The target is an antibiotic biosynthesis monooxygenase from Alphaproteobacteria.

Target sequence: MITELTRLPVGKENGTAFEKSWIEAEKILVLQPGYVSHKIGRVVEDDQGYILEIVWASMEAHVTDFVGSPDFTAFIEHIAQYLNGDADVVHYATFSSSNNS

Starting nanobody, numbered sequentially along the chain: QVQLQESGGGLVQAGGSLRLSCAASGNIDSNFFPGWYRQAPGKEREFVAGIYDVYANSADSVKGRFTISRDNAKNTVYLQMNSLKPEDTAVYYCAAFDFSKLKYYWGQGTQVTVSS

The predicted pose of the binder on its target:
Amino acid sequence: MITELTRLPVGKENGTAFEKSWIEAEKILVLQPGYVSHKIGRVVEDDQGYILEIVWASMEAHVTDFVGSPDFTAFIEHIAQYLNGDADVVHYATFSSSNNS
Amino acid sequence: QVQLQESGGGLVQAGGSLRLSCAASGNIDSNFFPGWYRQAPGKEREFVAGIYDVYANSADSVKGRFTISRDNAKNTVYLQMNSLKPEDTAVYYCAAFDFSKLKYYWGQGTQVTVSS
Repeated sequence: MITELTRLPVGKENGTAFEKSWIEAEKILVLQPGYVSHKIGRVVEDDQGYILEIVWASMEAHVTDFVGSPDFTAFIEHIAQYLNGDADVVHYATFSSSNNS
Repeated sequence: QVQLQESGGGLVQAGGSLRLSCAASGNIDSNFFPGWYRQAPGKEREFVAGIYDVYANSADSVKGRFTISRDNAKNTVYLQMNSLKPEDTAVYYCAAFDFSKLKYYWGQGTQVTVSS
């Protein structure tokens, strides 16, 4: 499993509209082959936007299968208009985790 | 800005081979997903193949016959098309998705015609 970590620079003035639009993007995302789970949160330290984390079954599930599909175009249309800067995307494989509930 | 220019299209007999090239004028780095799409008359544009770093995939209809590759030194992406069939006839588009801008850059397309 691979985790995508994406920073979305959505300006303060666009946050409410973005969060509504994200609910529609989410409906597309959760149906993708190789999708496992996700979470999205507001950056606490400043108004620089959002952090999106998506767990994919494989690197190919994200970067070739989803990105190469027509669903990806529809997904991006819900997001791209709200950015006021460059997004940043990295992928990582979890090497350690702990669940203290 | 990224500009993409395809080359290598043309007329070929069924069973033949062609190699398409896509030269990029801007820097295509690890934030990009370059690939090939095609559109036959009266059909929707469809994904053919894409490559992200070392991760490559192709559509089922061309798997085993078409291979995507890239030469980072030349800032160029290639599509090797083998065992061509008449149903492969289409305009082939180079595209690159920019993960930072969340935007596609498209070439103008190159015609591939496979005669029986």

All structures and effects on binding described here are computed predictions, not measured results.

## Candidate 1: Asn57Lys + Ser100Arg

In the binder's CDR2, Asn57 lay against target Thr64 and hydrogen-bonded to Asp65. In CDR3, Ser100 touched target Asp86 and made a backbone-to-backbone hydrogen bond with Ala87. Predicted affinity increased, and the candidate became the running best.

Lys57 formed a salt bridge with Asp65, while Arg100 kept the serine's contacts. Positive charge plausibly suited these acidic surroundings, although neither change was isolated. Binder Phe97 and Tyr104 lost their contacts with target Val67.

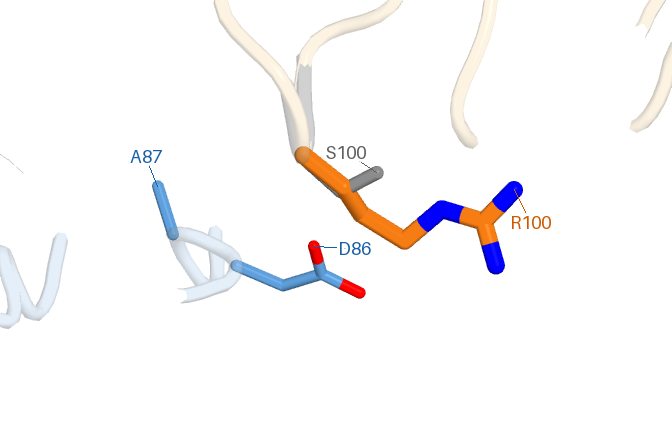
Ser100Arg beside target Asp86 and Ala87, with the old side chain gray, the new one orange and target residues blue. In every panel, a dashed line is a polar contact in that particular model; the description keeps to bonds found in a majority of the models.

## Candidate 2: Phe33Val + Tyr104Met

Phe33 in CDR1 covered target Val63, Thr64 and Val67, whereas Tyr104 in CDR3 only grazed Val67, Phe72 and Thr73. The pair brought a predicted gain and was carried forward.

Val33 retained only Val67, and Met104 remained peripheral. Binder Phe97 regained target Val67, while Phe99 traded it for His62. Removing bulky rings may have let neighboring side chains settle against the target.

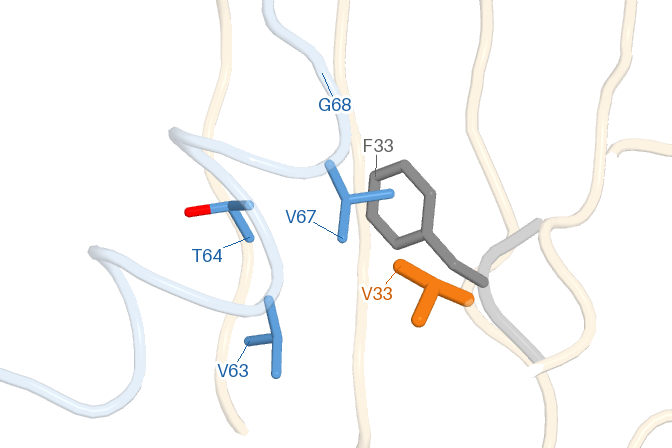
Phe33Val with target Val63, Thr64, Val67 and Gly68.

## Candidate 3: Lys57Gln + Phe99Ala

Lys57 held the salt bridge to target Asp65, and Phe99 in CDR3 rested on target His62 and Val89. This candidate was predicted to bind more weakly than the running best.

Gln57 kept Thr64 but lost the bridge, and Ala99 hardly reached the target. Losing either the charge pair or the hydrophobic bulk could have been responsible.

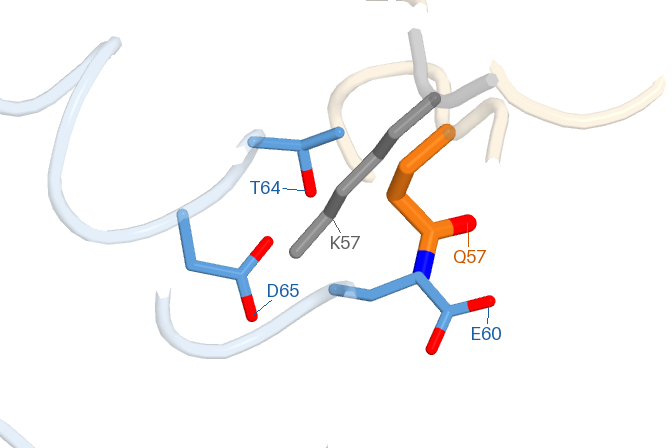
Lys57Gln near target Glu60, Thr64 and Asp65.

## Candidate 4: Tyr52Met + Phe97Asn

Tyr52 in CDR2 touched target Met59 and Val63, and Phe97 in CDR3 sat against target Val67, Phe72 and Ile76. The result was a large predicted loss.

The binder could not be placed reliably, so new contacts could not be read. Both changes removed rings from hydrophobic patches, and the polar asparagine seemed especially ill-suited.

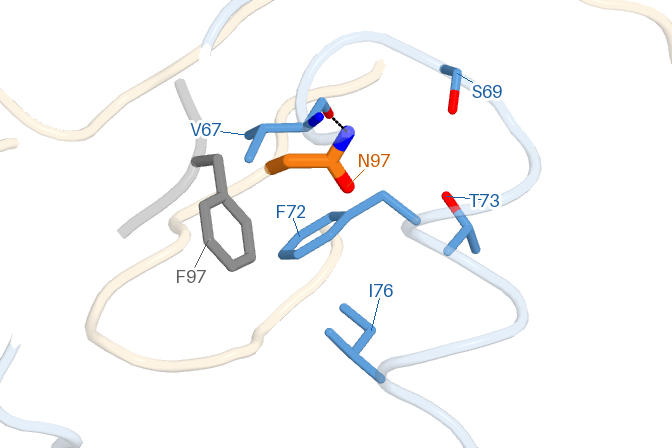
Phe97Asn with target Val67, Ser69, Phe72, Thr73 and Ile76.

## Candidate 5: Ser58Tyr + Arg100Ser

Ser58 in CDR2 had no consistent target contact, while Arg100 adjoined target Asp86 and bonded to Ala87 through its backbone. Predicted affinity decreased.

Tyr58 found no steady partner, and Ser100 kept the arginine's contacts, so the contacts did not explain the result. Lost positive charge near Asp86 was one possibility, but the tyrosine may also have mattered.

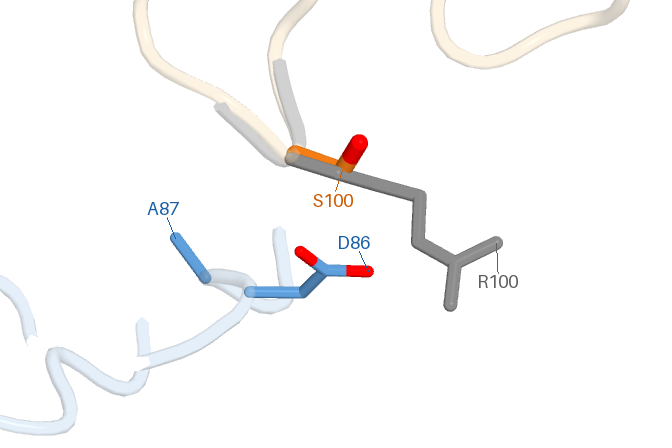
Arg100Ser beside target Asp86 and Ala87.

## Candidate 6: Tyr52Thr + Phe99Ile

Tyr52 met target Met59 and Val63, and Phe99 met target His62 and Val89. The candidate was predicted to bind much more weakly.

No dependable binding arrangement emerged. The shorter, β-branched side chains may have failed to fill the space left by the rings, though their effects could not be separated.

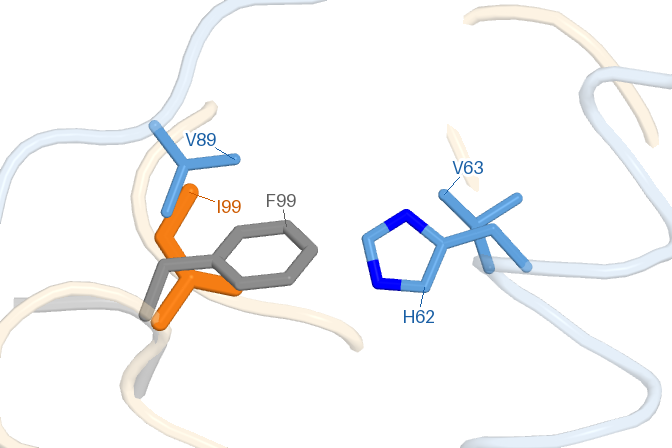
Phe99Ile laid onto the earlier design's pose, with target His62, Val63 and Val89.

## Candidate 7: Pro34Leu

Pro34, at the end of CDR1, made no stable contact with the target. The variant was predicted to bind more tightly and became the running best.

Leu34 made none either, but binder Val33 gained target Val63, Phe47 gained Thr64, and Tyr52 gained His91. The effect was probably indirect. This position usually faces a nanobody's core, where leucine could improve packing and restore the backbone NH that proline lacks.

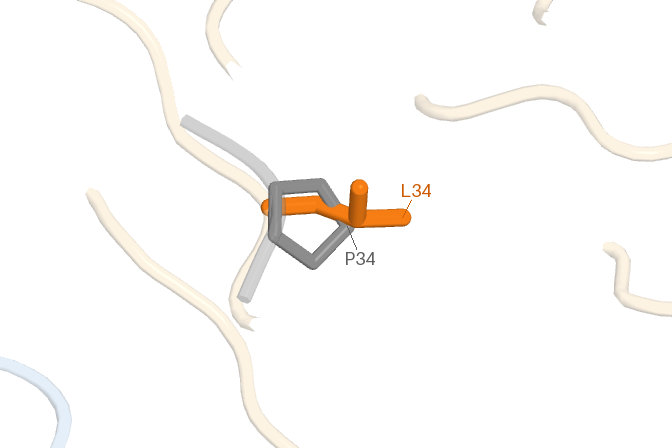
Pro34Leu, with no target residue close enough to be drawn.

## Candidate 8: Gly50Ser + Phe97Trp

Gly50 in CDR2 just brushed target Thr64, and Phe97 occupied the target patch of Val67, Phe72 and Ile76. Together the changes gave a predicted loss.

Trp97 kept that patch, and Ser50 lightly touched Val63 and Thr64. However, binder Val33 lost target Val63, Leu102 lost Ile79, and Met104 lost Phe72. Added bulk at either site may have displaced these neighbors.

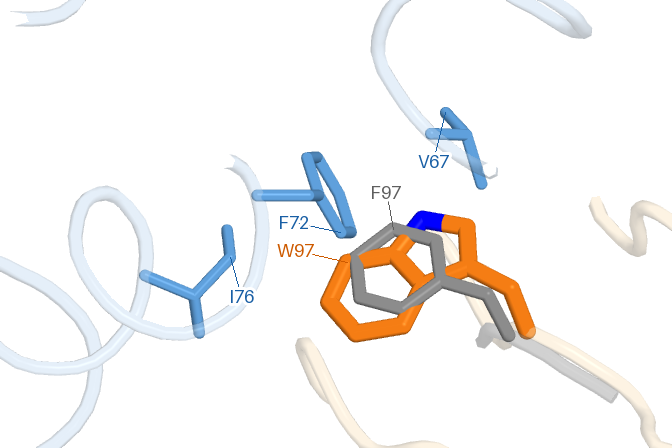
Phe97Trp against target Val67, Phe72 and Ile76.

## Candidate 9: Gly50Ser

Gly50, at the edge of target Thr64, was now changed alone. Predicted affinity decreased sharply.

Ser50 again skimmed Val63 and Thr64, and binder Met104 lost target Phe72. These small differences did not account for so large a drop, though the site may have had little room for a side chain. Since candidate 8 fared less badly, its Trp97 appeared to offset some of the serine's cost.

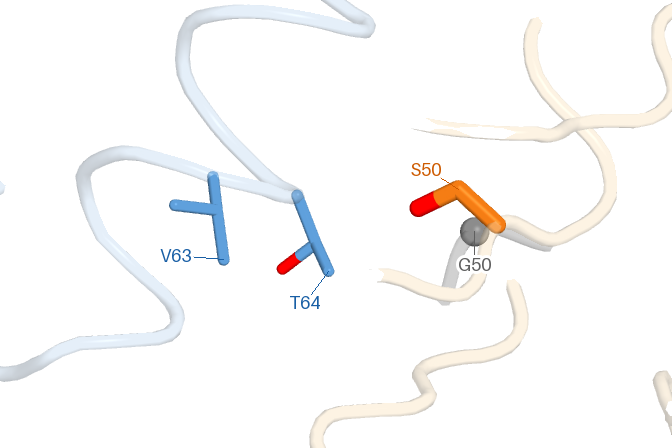
Gly50Ser near target Val63 and Thr64.

## Candidate 10: Val33Met + Tyr52Leu

Val33 touched target Val63 and Val67, while Tyr52 spanned target Met59, Val63 and His91. A large predicted loss followed.

Met33 kept only Val67, and Leu52 only Val63. Leucine apparently lacked the reach of the ring, although the longer methionine could also have disturbed the fit.

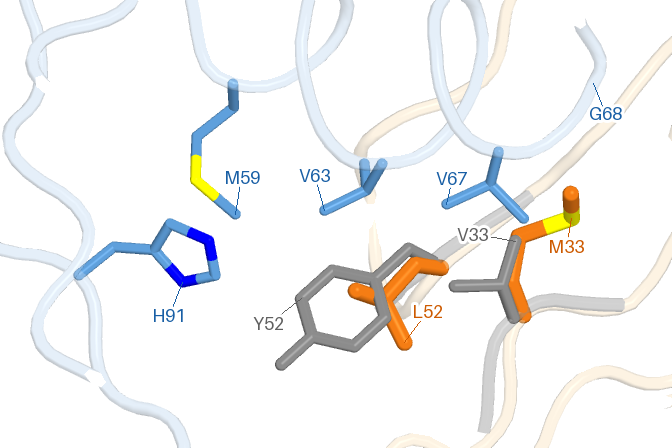
Tyr52Leu + Val33Met with target Met59, Val63, Val67, Gly68 and His91.

## Candidate 11: Tyr55Glu + Lys101Arg

Tyr55 in CDR2 lay over target Met59 and Glu60, and Lys101 in CDR3 formed a salt bridge with target Asp86. Binding was predicted to be far weaker.

Glu55 touched Thr64 but brought a negative charge close to Glu60. Arg101 stayed beside Asp86 without the bridge, and binder Tyr52 lost target Met59. Charge repulsion and these lost interactions could all have contributed.

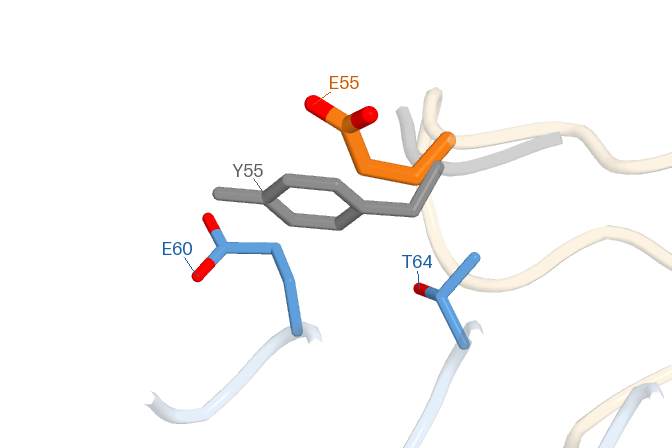
Tyr55Glu near target Glu60 and Thr64, with the old binder laid onto the new pose.

## Candidate 12: Phe99Leu

In the running best, Phe99 contacted target His62, Val63 and Val89. Predicted affinity was essentially unchanged, and the change was not kept.

Leu99 retained only Val89. This suggested that hydrophobic contact there was sufficient and that the ring's other contacts added little.

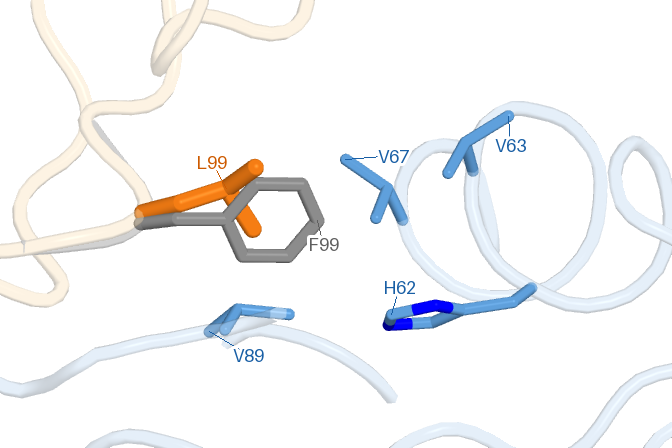
Phe99Leu with target His62, Val63, Val67 and Val89.

## Candidate 13: Tyr52Asp + Tyr55Arg

Both tyrosines touched target Met59, with Tyr52 extending to Val63 and His91, and Tyr55 to Glu60. Predicted affinity fell steeply.

Asp52 made only glancing contact, and Arg55 met Thr64 rather than pairing with Glu60. The binder shifted, gaining backbone hydrogen bonds from CDR3 to target Ala87 and Val89 but losing framework contacts with Thr64 and Gly68. Charged side chains were probably poor substitutes for rings around Met59.

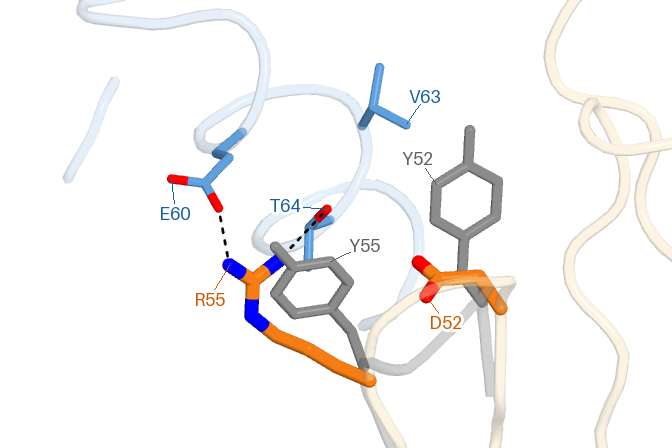
Tyr55Arg + Tyr52Asp with target Glu60, Val63 and Thr64, the old binder laid onto the new pose.

## Candidate 14: Lys57Gln + Phe97Thr

Lys57 touched target Glu60 and Thr64 and bridged to Asp65, while Phe97 covered target Val67, Phe72 and Ile76. The pair produced a large predicted loss.

Gln57 hydrogen-bonded to the backbone of Thr64 in place of the salt bridge, and Thr97 fell short of Ile76. The binder moved, with its framework picking up target Pro70 and Thr73. Those new contacts apparently could not replace the charge pair and the ring.

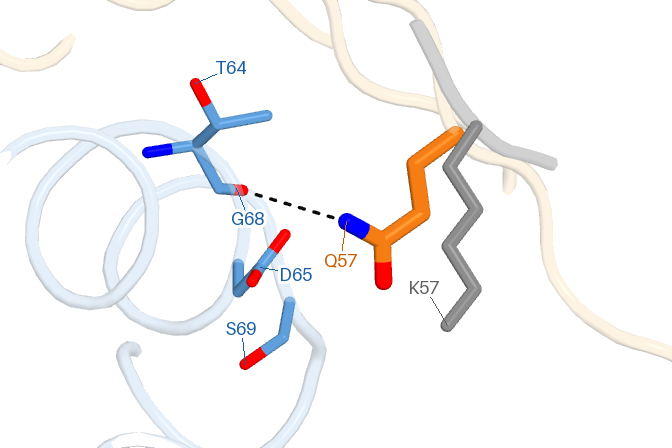
Lys57Gln near target Thr64, Asp65, Gly68 and Ser69, with the old binder laid onto the new pose.

## Candidate 15: Phe97Gln

Phe97, the partner of target Val67, Phe72 and Ile76, was changed on its own. The variant was predicted to bind much more weakly.

Its position on the target became uncertain. A single change was enough to do this, suggesting that the hydrophobic patch was an anchor that a polar amide could not hold.

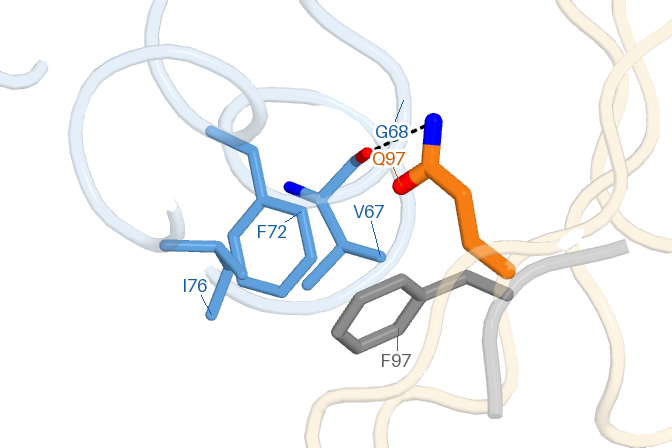
Phe97Gln with target Val67, Gly68, Phe72 and Ile76.

## Candidate 16: Tyr52Phe + Leu102Met

Tyr52 reached target Met59, Val63 and His91, and Leu102 in CDR3 nestled among target Ile76, Ile79, Ala80 and Leu83. There was no clear predicted gain or loss, so the running best stayed.

Phe52 kept Met59 and Val63 but not His91. Met102 kept Ile76 and Leu83 and exchanged the others for Leu8. Unless opposing effects cancelled, the tyrosine hydroxyl was dispensable and either aliphatic side chain suited position 102.

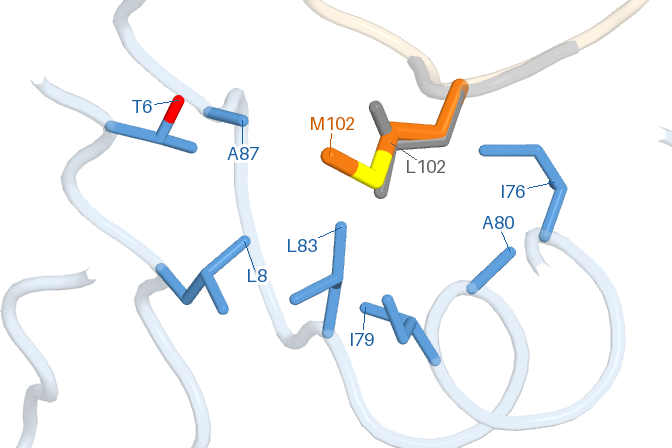
Leu102Met among target Thr6, Leu8, Ile76, Ile79, Ala80, Leu83 and Ala87.

## Candidate 17: Phe99Met

Phe99 bordered target His62, Val63 and Val89. The methionine variant was predicted to bind about as tightly as the running best and was not adopted.

Like leucine, Met99 held only Val89, supporting the inference that this site did not require an aromatic side chain.

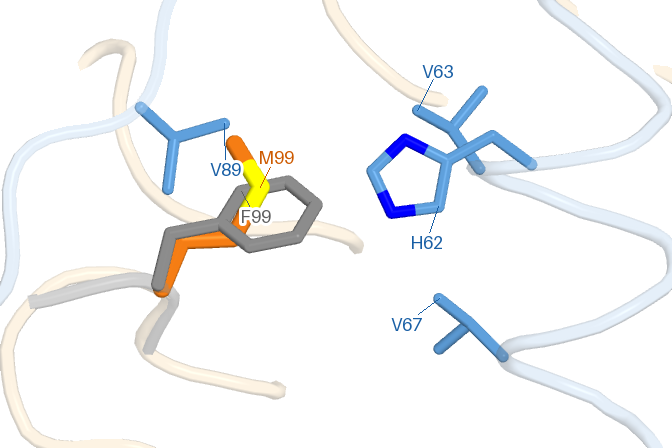
Phe99Met with target His62, Val63, Val67 and Val89.

## Candidate 18: Gly50Pro + Phe97Val

Gly50 lay marginally within reach of target Thr64, and Phe97 pressed against target Val67, Phe72 and Ile76. Predicted affinity decreased greatly.

Pro50 made fuller contact with Thr64, but Val97 missed Ile76, and binder Val33, Phe47 and Tyr52 lost the contacts gained in candidate 7. Proline may have distorted or crowded its site, and valine may have been too short despite being hydrophobic.

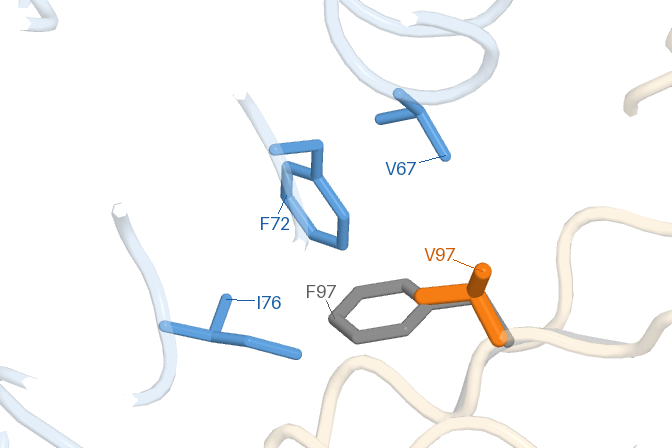
Phe97Val with target Val67, Phe72 and Ile76.

## Candidate 19: Tyr52Asn

Tyr52, resting across target Met59, Val63 and His91, was the only residue changed. The outcome was a large predicted loss.

Asn52 scarcely reached Met59 and Val63, and a new salt bridge from binder Lys57 to target Glu60 did not compensate. Among the substitutions here, only phenylalanine had appeared in a candidate that maintained predicted affinity, pointing to a need for the ring.

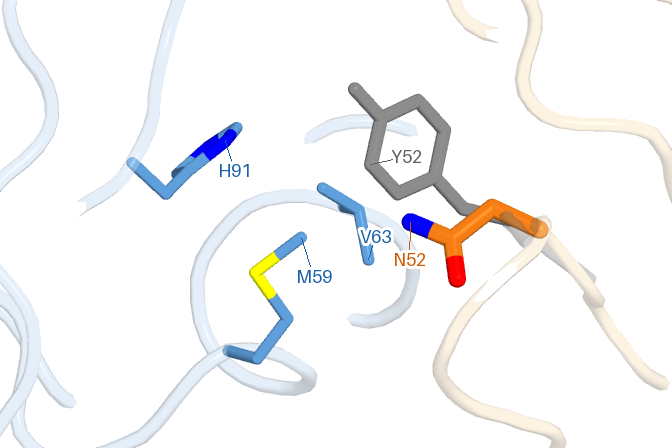
Tyr52Asn with target Met59, Val63 and His91.

## The overall best and what the target favors

Candidate 7 was the best design, carrying Phe33Val + Pro34Leu + Asn57Lys + Ser100Arg + Tyr104Met. Its interface was modelled with confidence, and it was predicted to bind much more tightly than the starting nanobody.

Final sequence: QVQLQESGGGLVQAGGSLRLSCAASGNIDSNFVLGWYRQAPGKEREFVAGIYDVYAKSADSVKGRFTISRDNAKNTVYLQMNSLKPEDTAVYYCAAFDFRKLKMYWGQGTQVTVSS

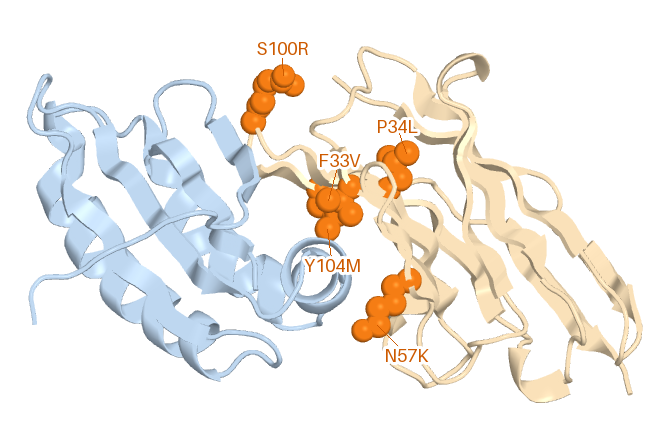
The final complex, with the target pale blue, the binder pale orange and side chains that differ from the start as orange spheres.

The predictions favored aromatic anchors at binder position 97, against target Val67, Phe72 and Ile76, and at position 52, against Met59 and Val63. Leucine or methionine served at 102, beside target Ile76 and Leu83, and either could replace phenylalanine at 99, beside Val89. Leucine was preferred to proline at 34, probably as structural support.

Around these hydrophobic contacts, the favored design placed Lys57 at target Asp65, Arg100 and Lys101 by Asp86, and Tyr55 over Met59 and Glu60. It also had the less bulky Val33 and Met104 near Val67 and Phe72. These preferences were less certain because the positions were only changed in pairs.

The predictions argued most clearly against small or polar side chains at 52 and 97 and against replacing Gly50. More tentatively, they disfavored giving up the salt bridges to target Asp65 and Asp86 or placing a negative charge beside Glu60.